Target, DinI from Pasteurellaceae: MTATIDIRIANMQKMEENKFARMMEIVEQRVGEEFPQTIVRVRKSSSISDINVFGLGKEGKKTVAEFMESLFEEGSAFDELNDEYY

Starting nanobody (VHH): DVQLVESGGGLVQAGGSLRLSCAASGFDTDLYNMYWGRQAPGKGREWVSGIRAVSKRTYYASSVKGRFTISRDNAKNTLYLQMNNLKPEDTALYYCATANIFYRFSNGVADYWGQGTQVTVSS

In silico complex, binder last:
Amino acid sequence: MTATIDIRIANMQKMEENKFARMMEIVEQRVGEEFPQTIVRVRKSSSISDINVFGLGKEGKKTVAEFMESLFEEGSAFDELNDEYY
Amino acid sequence: DVQLVESGGGLVQAGGSLRLSCAASGFDTDLYNMYWGRQAPGKGREWVSGIRAVSKRTYYASSVKGRFTISRDNAKNTLYLQMNNLKPEDTALYYCATANIFYRFSNGVADYWGQGTQVTVSS
């Protein structure tokens, strides 16, 4: 069974839509690189952000969440988005 | 939906202690950074303390470092602020706030805010 990582991101800070879409693409790319041989899907949420993980064991969600927190805290992956990133 | 409800405020003499709570509901607290802020009468909002969703790393404004301790209990969806050695200048409305982990951890970024709980420190 192939592992899956499904990430939903709400645009609560009202990032410009082109930049938000590009941010989601960067997230998809970086998660795919960090977790090879997984199916990664990143999509916009209308209300709350969430991470759903299947096939990476019972610590899978925590492991992906740790990567995501570090990715946004460090932030260099999003430098192409000019002034801001999310 | 999303609710943040603060409690534990009150009147206390300088040098005293209080413990604030913030009950959170309507979202997965494991994916949200949480913060305490405060607003004194006639002043703007001031960031007080924050705790990261996953790493649990804590951060404090210099004015409260060493006196205040932030913590969270994700099983109970509750954020806490232990305030020791309180001073009159700590008098303010204290509110909790939250933002998902898809932002840089920063003082100004919040998705949701509570109504606040009043802390009054008399000399």
């Amino acid at each position: 069974m192939t592992a899956t990582i499904d990430i939903r991101i709400a645009n609560m800070q009202k990032m410009e839509e082109n930049k938000f879409a590009r941010m989601m693409e960067i997230v998809e790319q970086r998660v795919g690189e960090e977790f090879p041989q997984t199916i990664v899907r990143v999509r916009k949420s209308s209300s709350i952000s969430d991470i759903n993980v299947f096939g990476l064991g019972k610590e899978g969600k925590k492991t992906v969440a740790e990567f995501m927190e570090s990715l946004f805290e460090e932030g260099s992956a999003f430098d192409e988005l000019n002034d801001e990133y999310y | 939906d999303v609710q943040l409800v603060e409690s534990g405020g009150g009147l206390v003499q300088a040098g005293g202690s209080l413990r604030l709570s913030c009950a959170a509901s309507g979202f997965d607290t494991d994916l949200y950074n949480m913060y305490w802020g405060r607003q004194a009468p006639g002043k703007g909002r001031e960031w007080v303390s924050g705790i990261r969703a996953v790493s649990k790393r804590t951060y404090y404004a210099s004015s409260v470092k060493g006196r205040f301790t932030i913590s969270r209990d994700n099983a109970k969806n509750t954020l806490y602020l232990q305030m020791n050695n309180l001073k009159p200048e700590d008098t303010a409305l204290y509110y909790c706030a939250t933002a998902n982990i898809f932002y840089r951890f920063s003082n100004g970024v919040a998705d949701y805010w509570g109504q606040g709980t009043q802390v009054t420190v008399s000399s």

The site combined a helical stretch of the target (Lys61 to Glu73), hydrophobic strand residues (Ile7, Ile9, Ile51) and loops around Met12, Gln13 and Ser49. At the start, CDR1 lay by target Ser49 to Ile51, CDR2 met target Glu69 and Glu73, and CDR3 covered the hydrophobic patch and reached target Met12 and Gln13.

All structures and binding effects described here were computed, not measured. Numbering is sequential along each chain, and residues belong to the nanobody unless marked as the target's.

## Round 1: position 105

With p.Phe105Tyr introduced, the predicted verdict for binding was essentially no change. This CDR3 phenylalanine had only grazed target Glu73, and tyrosine made no lasting contact. The starting sequence remained the working design.

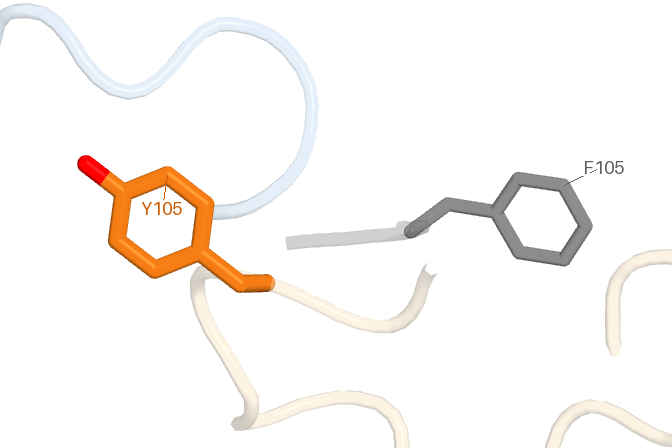
Close-up of p.Phe105Tyr with the old binder laid onto the new pose, the old side chain gray and the new orange; target residues, blue elsewhere, are too distant to be drawn. In every panel, a dashed line is a polar contact in that particular model; the discussion ignores those that don't recur across predictions.

## Round 2: position 101

Computed against the working design, p.Ile101Val was strongly negative for binding. Ile101 in CDR3 had rested against target Glu69, and the variant could not be placed reliably. Valine is only one carbon smaller, suggesting that the fit depended on isoleucine's reach.

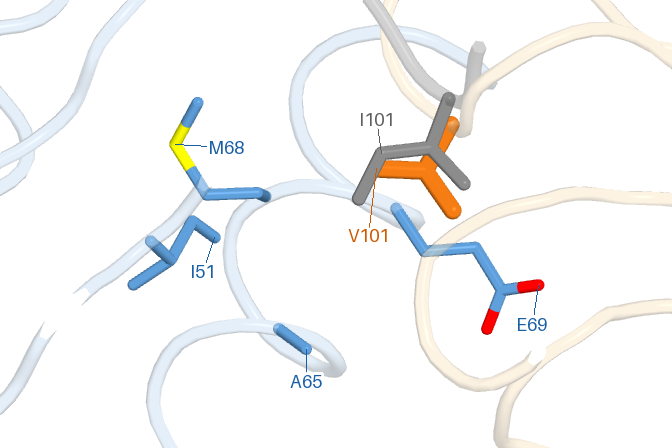
Mutation p.Ile101Val with target Ile51, Ala65, Met68 and Glu69.

## Round 3: position 33

Next to the working design, the p.Asn33Tyr variant was predicted to bind about equally well. The larger CDR1 side chain turned a glancing contact with target Glu69 into packing, without evident benefit, and was not kept.

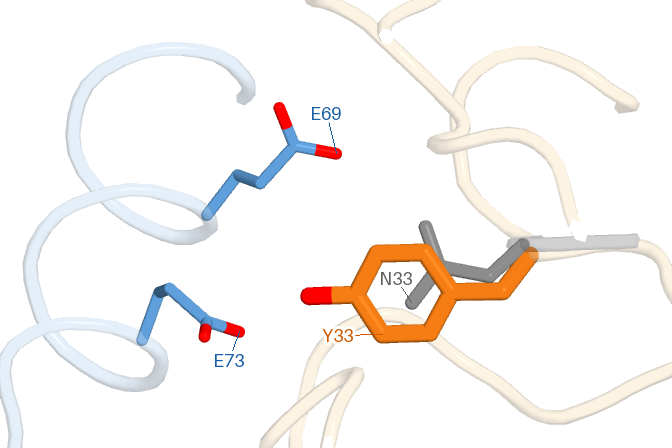
Mutation p.Asn33Tyr with target Glu69 and Glu73.

## Round 4: position 31

The modelled effect of p.Leu31Gln was a probable impairment. Leu31 in CDR1 had lain against target Asp50 and Ile51, whereas glutamine kept only the former. Tyr32 also lost its hydrogen bond to the target Ser49 backbone. A polar amide was presumably a poorer partner for target Ile51.

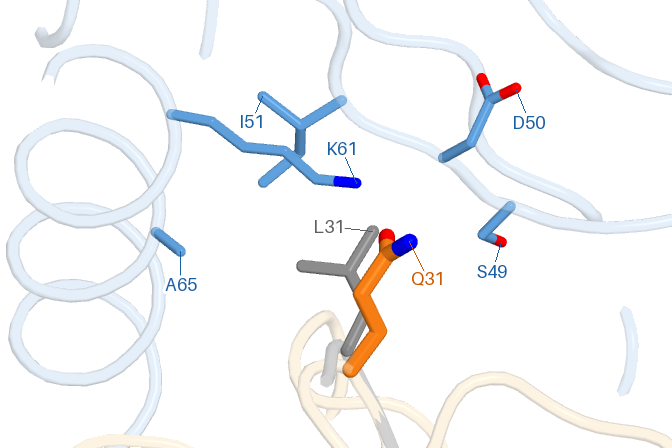
Mutation p.Leu31Gln with target Ser49, Asp50 and Ile51.

## Round 5: positions 31, 54 and 104

Introducing p.Leu31Met, p.Val54Asn and p.Arg104Ser gave a decline in predicted binding. No dependable pose emerged. Leu31 had contacted target Asp50 and Ile51, Val54 in CDR2 had leaned on the target helix, and Arg104 in CDR3 had skimmed target Phe72 to Glu74. No single mutation could be blamed.

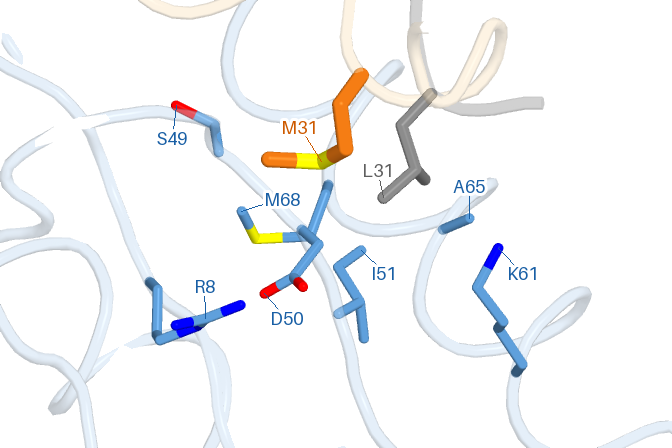
Mutation p.Leu31Met with target Asp50, Ile51, Ala65 and Met68.

## Round 6: position 31

With p.Leu31Tyr introduced, the predicted verdict was impairment. The variant had no trustworthy pose, but the ring may have been too bulky for leucine's place beside target Asp50 and Ile51. Together with glutamine, this suggested a preference for a medium-sized aliphatic side chain.

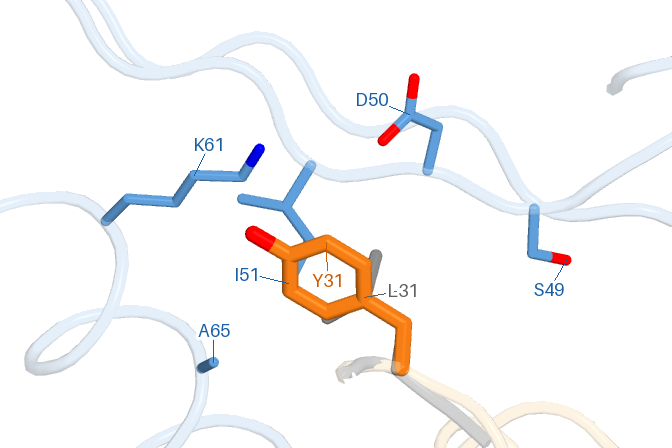
Mutation p.Leu31Tyr with target Asp50, Ile51 and Lys61.

## Round 7: positions 30, 105 and 107

Computed against the working design, the combination of p.Asp30Ile, p.Phe105Tyr and p.Asn107Gly was positive for binding. All three were carried forward. Asp30 in CDR1 had lacked a stable partner, while isoleucine settled against target Lys62 and Ala65, whose aliphatic carbons suit a nonpolar neighbour.

Tyr105 and Gly107 made no persistent contact, but other CDR3 contacts changed. The Phe102 backbone gained a hydrogen bond to target Tyr86, and Arg104 bonded to the backbones of target Tyr85 and Tyr86. Tyr103 lost its bonds to the backbones of target Met12 and Gln13. Either the new packing or a loop adjustment could have helped, and the round did not separate them.

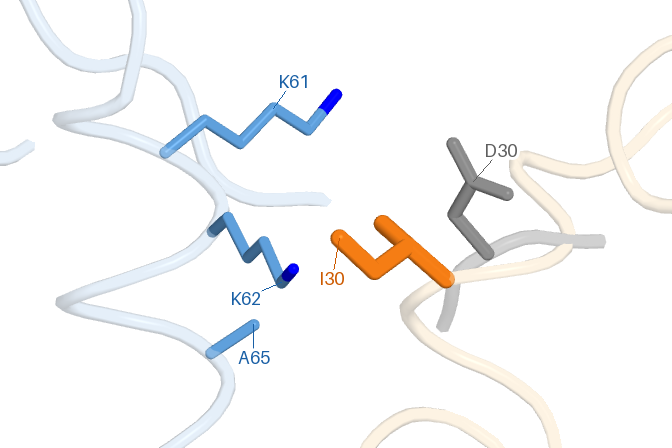
Mutation p.Asp30Ile with target Lys61, Lys62 and Ala65.

## Round 8: position 104

Next to the new working design, the p.Arg104His variant was predicted to bind far worse. Arg104 had formed a salt bridge with target Asp79, along with packing and hydrogen bonds at target Gly75, Tyr85 and Tyr86. Histidine replaced these with a bond to the target Phe72 backbone. Shorter and mostly uncharged, it probably could not sustain that network.

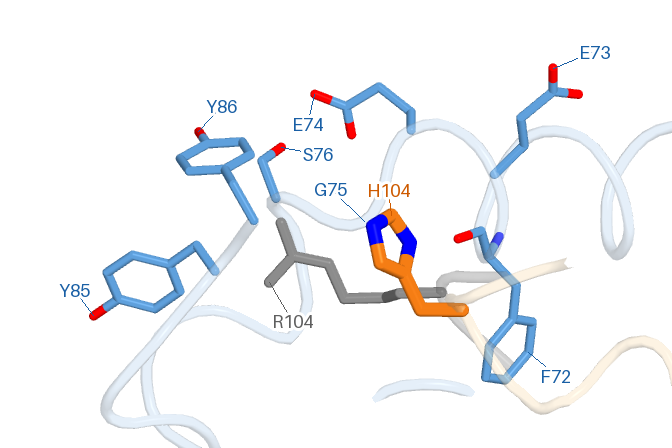
Mutation p.Arg104His with target Phe72, Gly75, Tyr85 and Tyr86.

## Round 9: positions 102, 104 and 111

The modelled effect of p.Phe102Gly, p.Arg104His and p.Asp111Leu together was a large impairment. The variant, which could not be positioned with confidence, lacked the ring on the hydrophobic patch, the arginine paired with target Asp79 and the carboxylate bonded to target Gln13. Histidine alone had already been very costly, so the other mutations' shares were unclear.

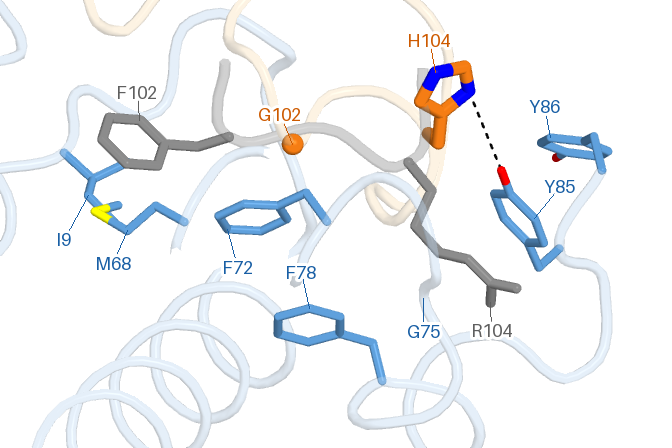
Mutations p.Arg104His and p.Phe102Gly with target Ile9, Met68, Phe72 and Tyr86.

## Round 10: position 54

Introducing p.Val54Thr gave an improvement in predicted binding, and it joined the working design. Threonine kept valine's packing against target Ala65 and Glu66 and its backbone bond to target Glu69, while trading packing on that glutamate for another hydrogen bond. A similar shape bearing a hydroxyl plausibly suited the carboxylate.

Elsewhere, Asn100 and Tyr112 gained bonds to the backbones of target Ala10 and Ser47, respectively. Asp28 no longer sat near the like charge of target Asp50, although Phe102 and Tyr103 lost contact with target Tyr86.

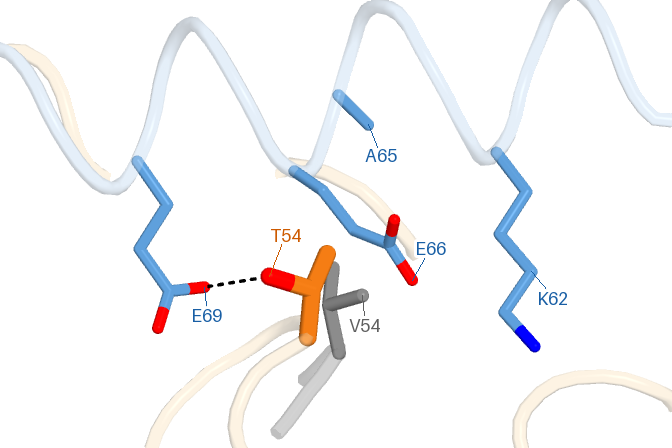
Mutation p.Val54Thr with target Ala65, Glu66 and Glu69.

## Round 11: position 53

With p.Ala53Asn introduced, the predicted verdict was impairment. The backbones of Ala53, Thr54 and Ser55 in CDR2 had all hydrogen-bonded to target Glu69. Asparagine pressed against that glutamate and those bonds disappeared. A new salt bridge to it from Arg52 apparently did not compensate.

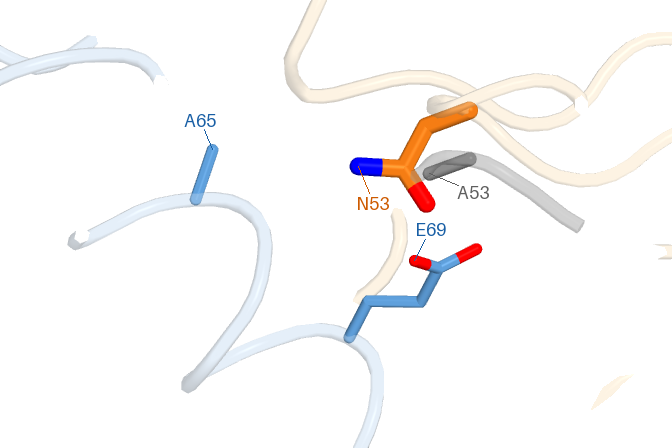
Mutation p.Ala53Asn with target Ala65 and Glu69.

## Round 12: position 103

Computed against the working design, p.Tyr103Asp was roughly flat for binding and was not kept. Aspartate lay against target Gln13 as tyrosine had, so this CDR3 ring seemed dispensable. Ala53 lost its backbone bond to target Glu69 at no clear cost.

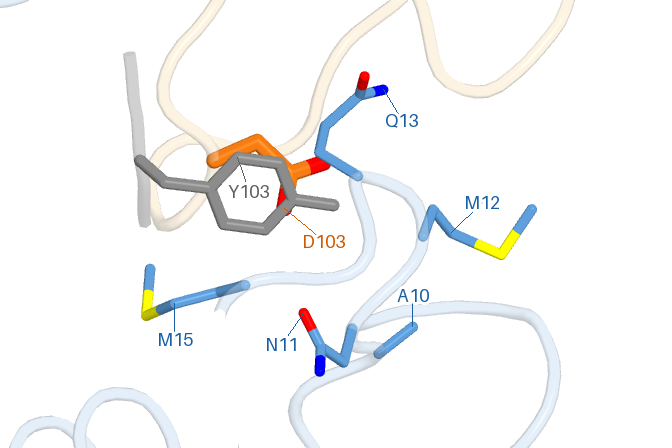
Mutation p.Tyr103Asp with target Met12 and Gln13.

## Round 13: position 102

Next to the working design, the p.Phe102Trp variant was predicted to bind far worse. Phenylalanine had nestled among target Ile9, Ser49, Met68 and Phe72. Tryptophan reached target Ala10 and Tyr85 but lost target Met68. The salt bridge from Arg52 to target Glu73 also went, as did CDR1 packing at target Ile48 and Ser49, suggesting that the larger ring disturbed the wider fit.

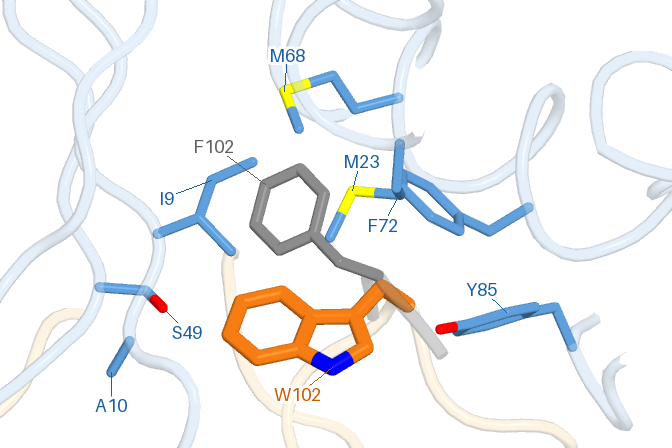
Mutation p.Phe102Trp with target Ile9, Met68, Phe72 and Tyr85.

## Round 14: positions 59, 110 and 111

The modelled effect of p.Tyr59Asp, p.Ala110Glu and p.Asp111Glu was a probable impairment. Position 59 in CDR2 had no stable contact before or after. In CDR3, Glu110 met target Met12, but Glu111 lost aspartate's hold on target Met12 and Gln13. The pose shifted, taking Ser55 and Ile101 contacts with target Glu69 with it. Individual contributions were unresolved.

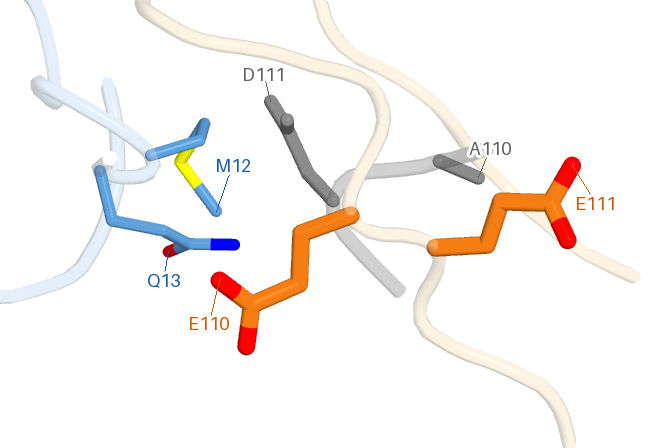
Mutations p.Ala110Glu and p.Asp111Glu with target Met12 and Gln13.

## Round 15: position 53

Introducing p.Ala53Lys gave a steep decline in predicted binding. A positive charge might seem suited to target Glu69, but no reliable pose was found. The long side chain may have crowded the turn whose backbone held that glutamate.

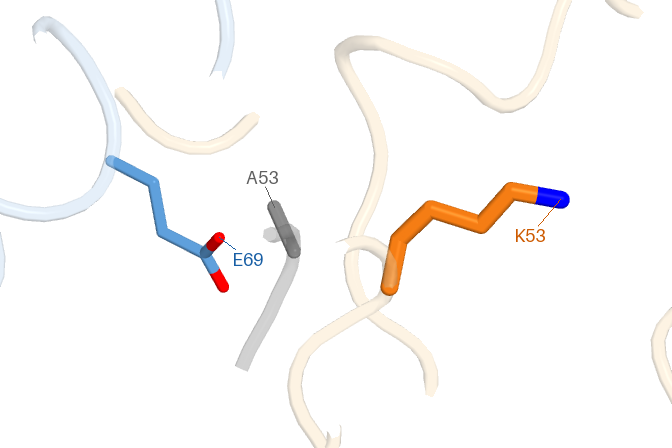
Mutation p.Ala53Lys with target Glu69.

## Round 16: position 106

With p.Ser106Phe introduced, the predicted verdict was improvement, and the mutation was retained. Neither residue at this CDR3 position touched the target consistently, so the contacts did not explain the gain.

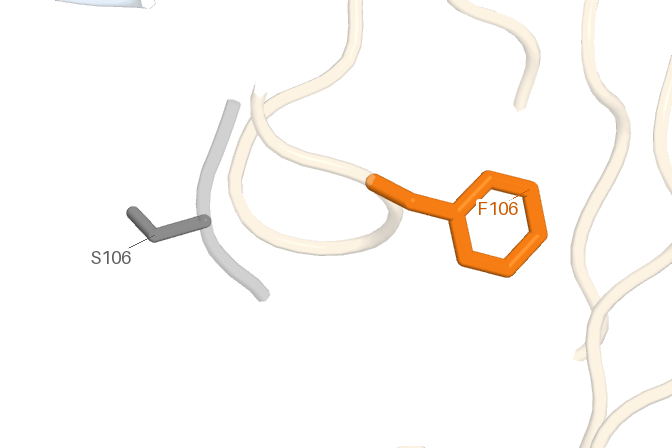
Mutation p.Ser106Phe, with the old binder laid onto the new pose and no target residue near enough to draw.

## Round 17: position 53

Computed against the working design, p.Ala53Pro was about flat for binding and was not adopted. Proline has no backbone NH, and it exchanged alanine's bond to target Glu69 for packing, while Ile30 lost contact with target Lys61. Unlike asparagine, this compact residue spared the neighbouring backbone bonds, which may explain why it was tolerated.

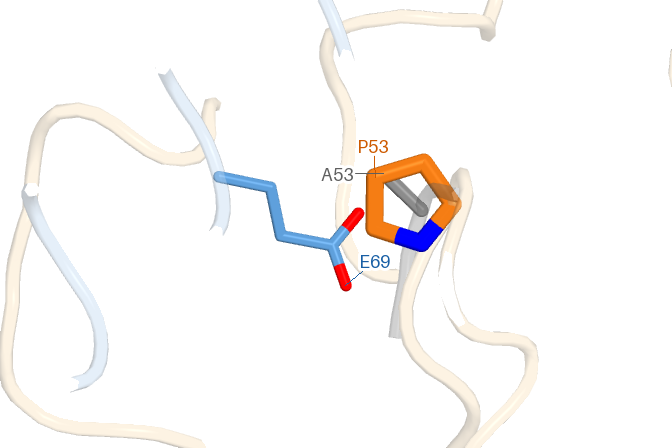
Mutation p.Ala53Pro with target Glu69.

## The resulting design

The best design carried p.Asp30Ile, p.Val54Thr, p.Phe105Tyr, p.Ser106Phe and p.Asn107Gly. It was predicted to bind far better than the start, with a confidently modelled interface.

Final sequence: DVQLVESGGGLVQAGGSLRLSCAASGFDTILYNMYWGRQAPGKGREWVSGIRATSKRTYYASSVKGRFTISRDNAKNTLYLQMNNLKPEDTALYYCATANIFYRYFGGVADYWGQGTQVTVSS

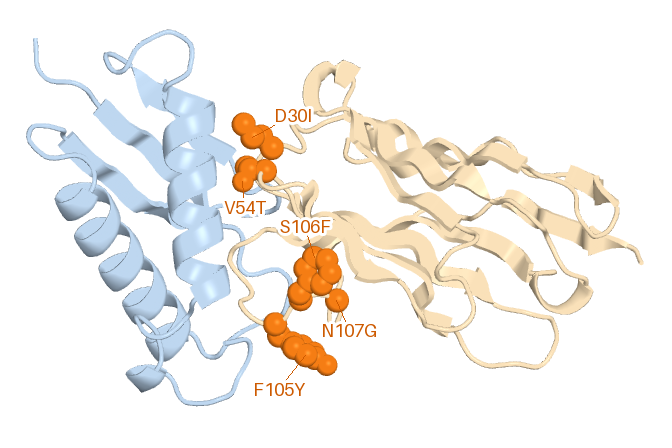
The whole final complex, with the target pale blue, the binder pale orange and side chains that differ from the start as orange spheres.

## What DinI wants from a binder

The predictions favoured closely sized hydrophobic residues at the centre: phenylalanine at 102 against target Ile9, Met68 and Phe72, isoleucine at 101 against target Met68 and Glu69, and leucine at 31 beside target Ile51. Isoleucine at 30 added helix packing, though it was never tested alone.

At the target's acidic residues, they favoured hydrogen-bond donors and well-placed positive charges. A compact residue at 53, threonine at 54 and Ser55 surrounded target Glu69, Arg52 and Arg57 paired with target Glu73, and arginine at 104 reached target Asp79. Asp111 held target Met12 and Gln13, while phenylalanine at 106 was preferred for reasons the contacts left open.

The predictions argued against enlarging Phe102, shortening Ile101, putting glutamine or tyrosine at 31, replacing Arg104 with histidine, and placing asparagine or lysine at 53.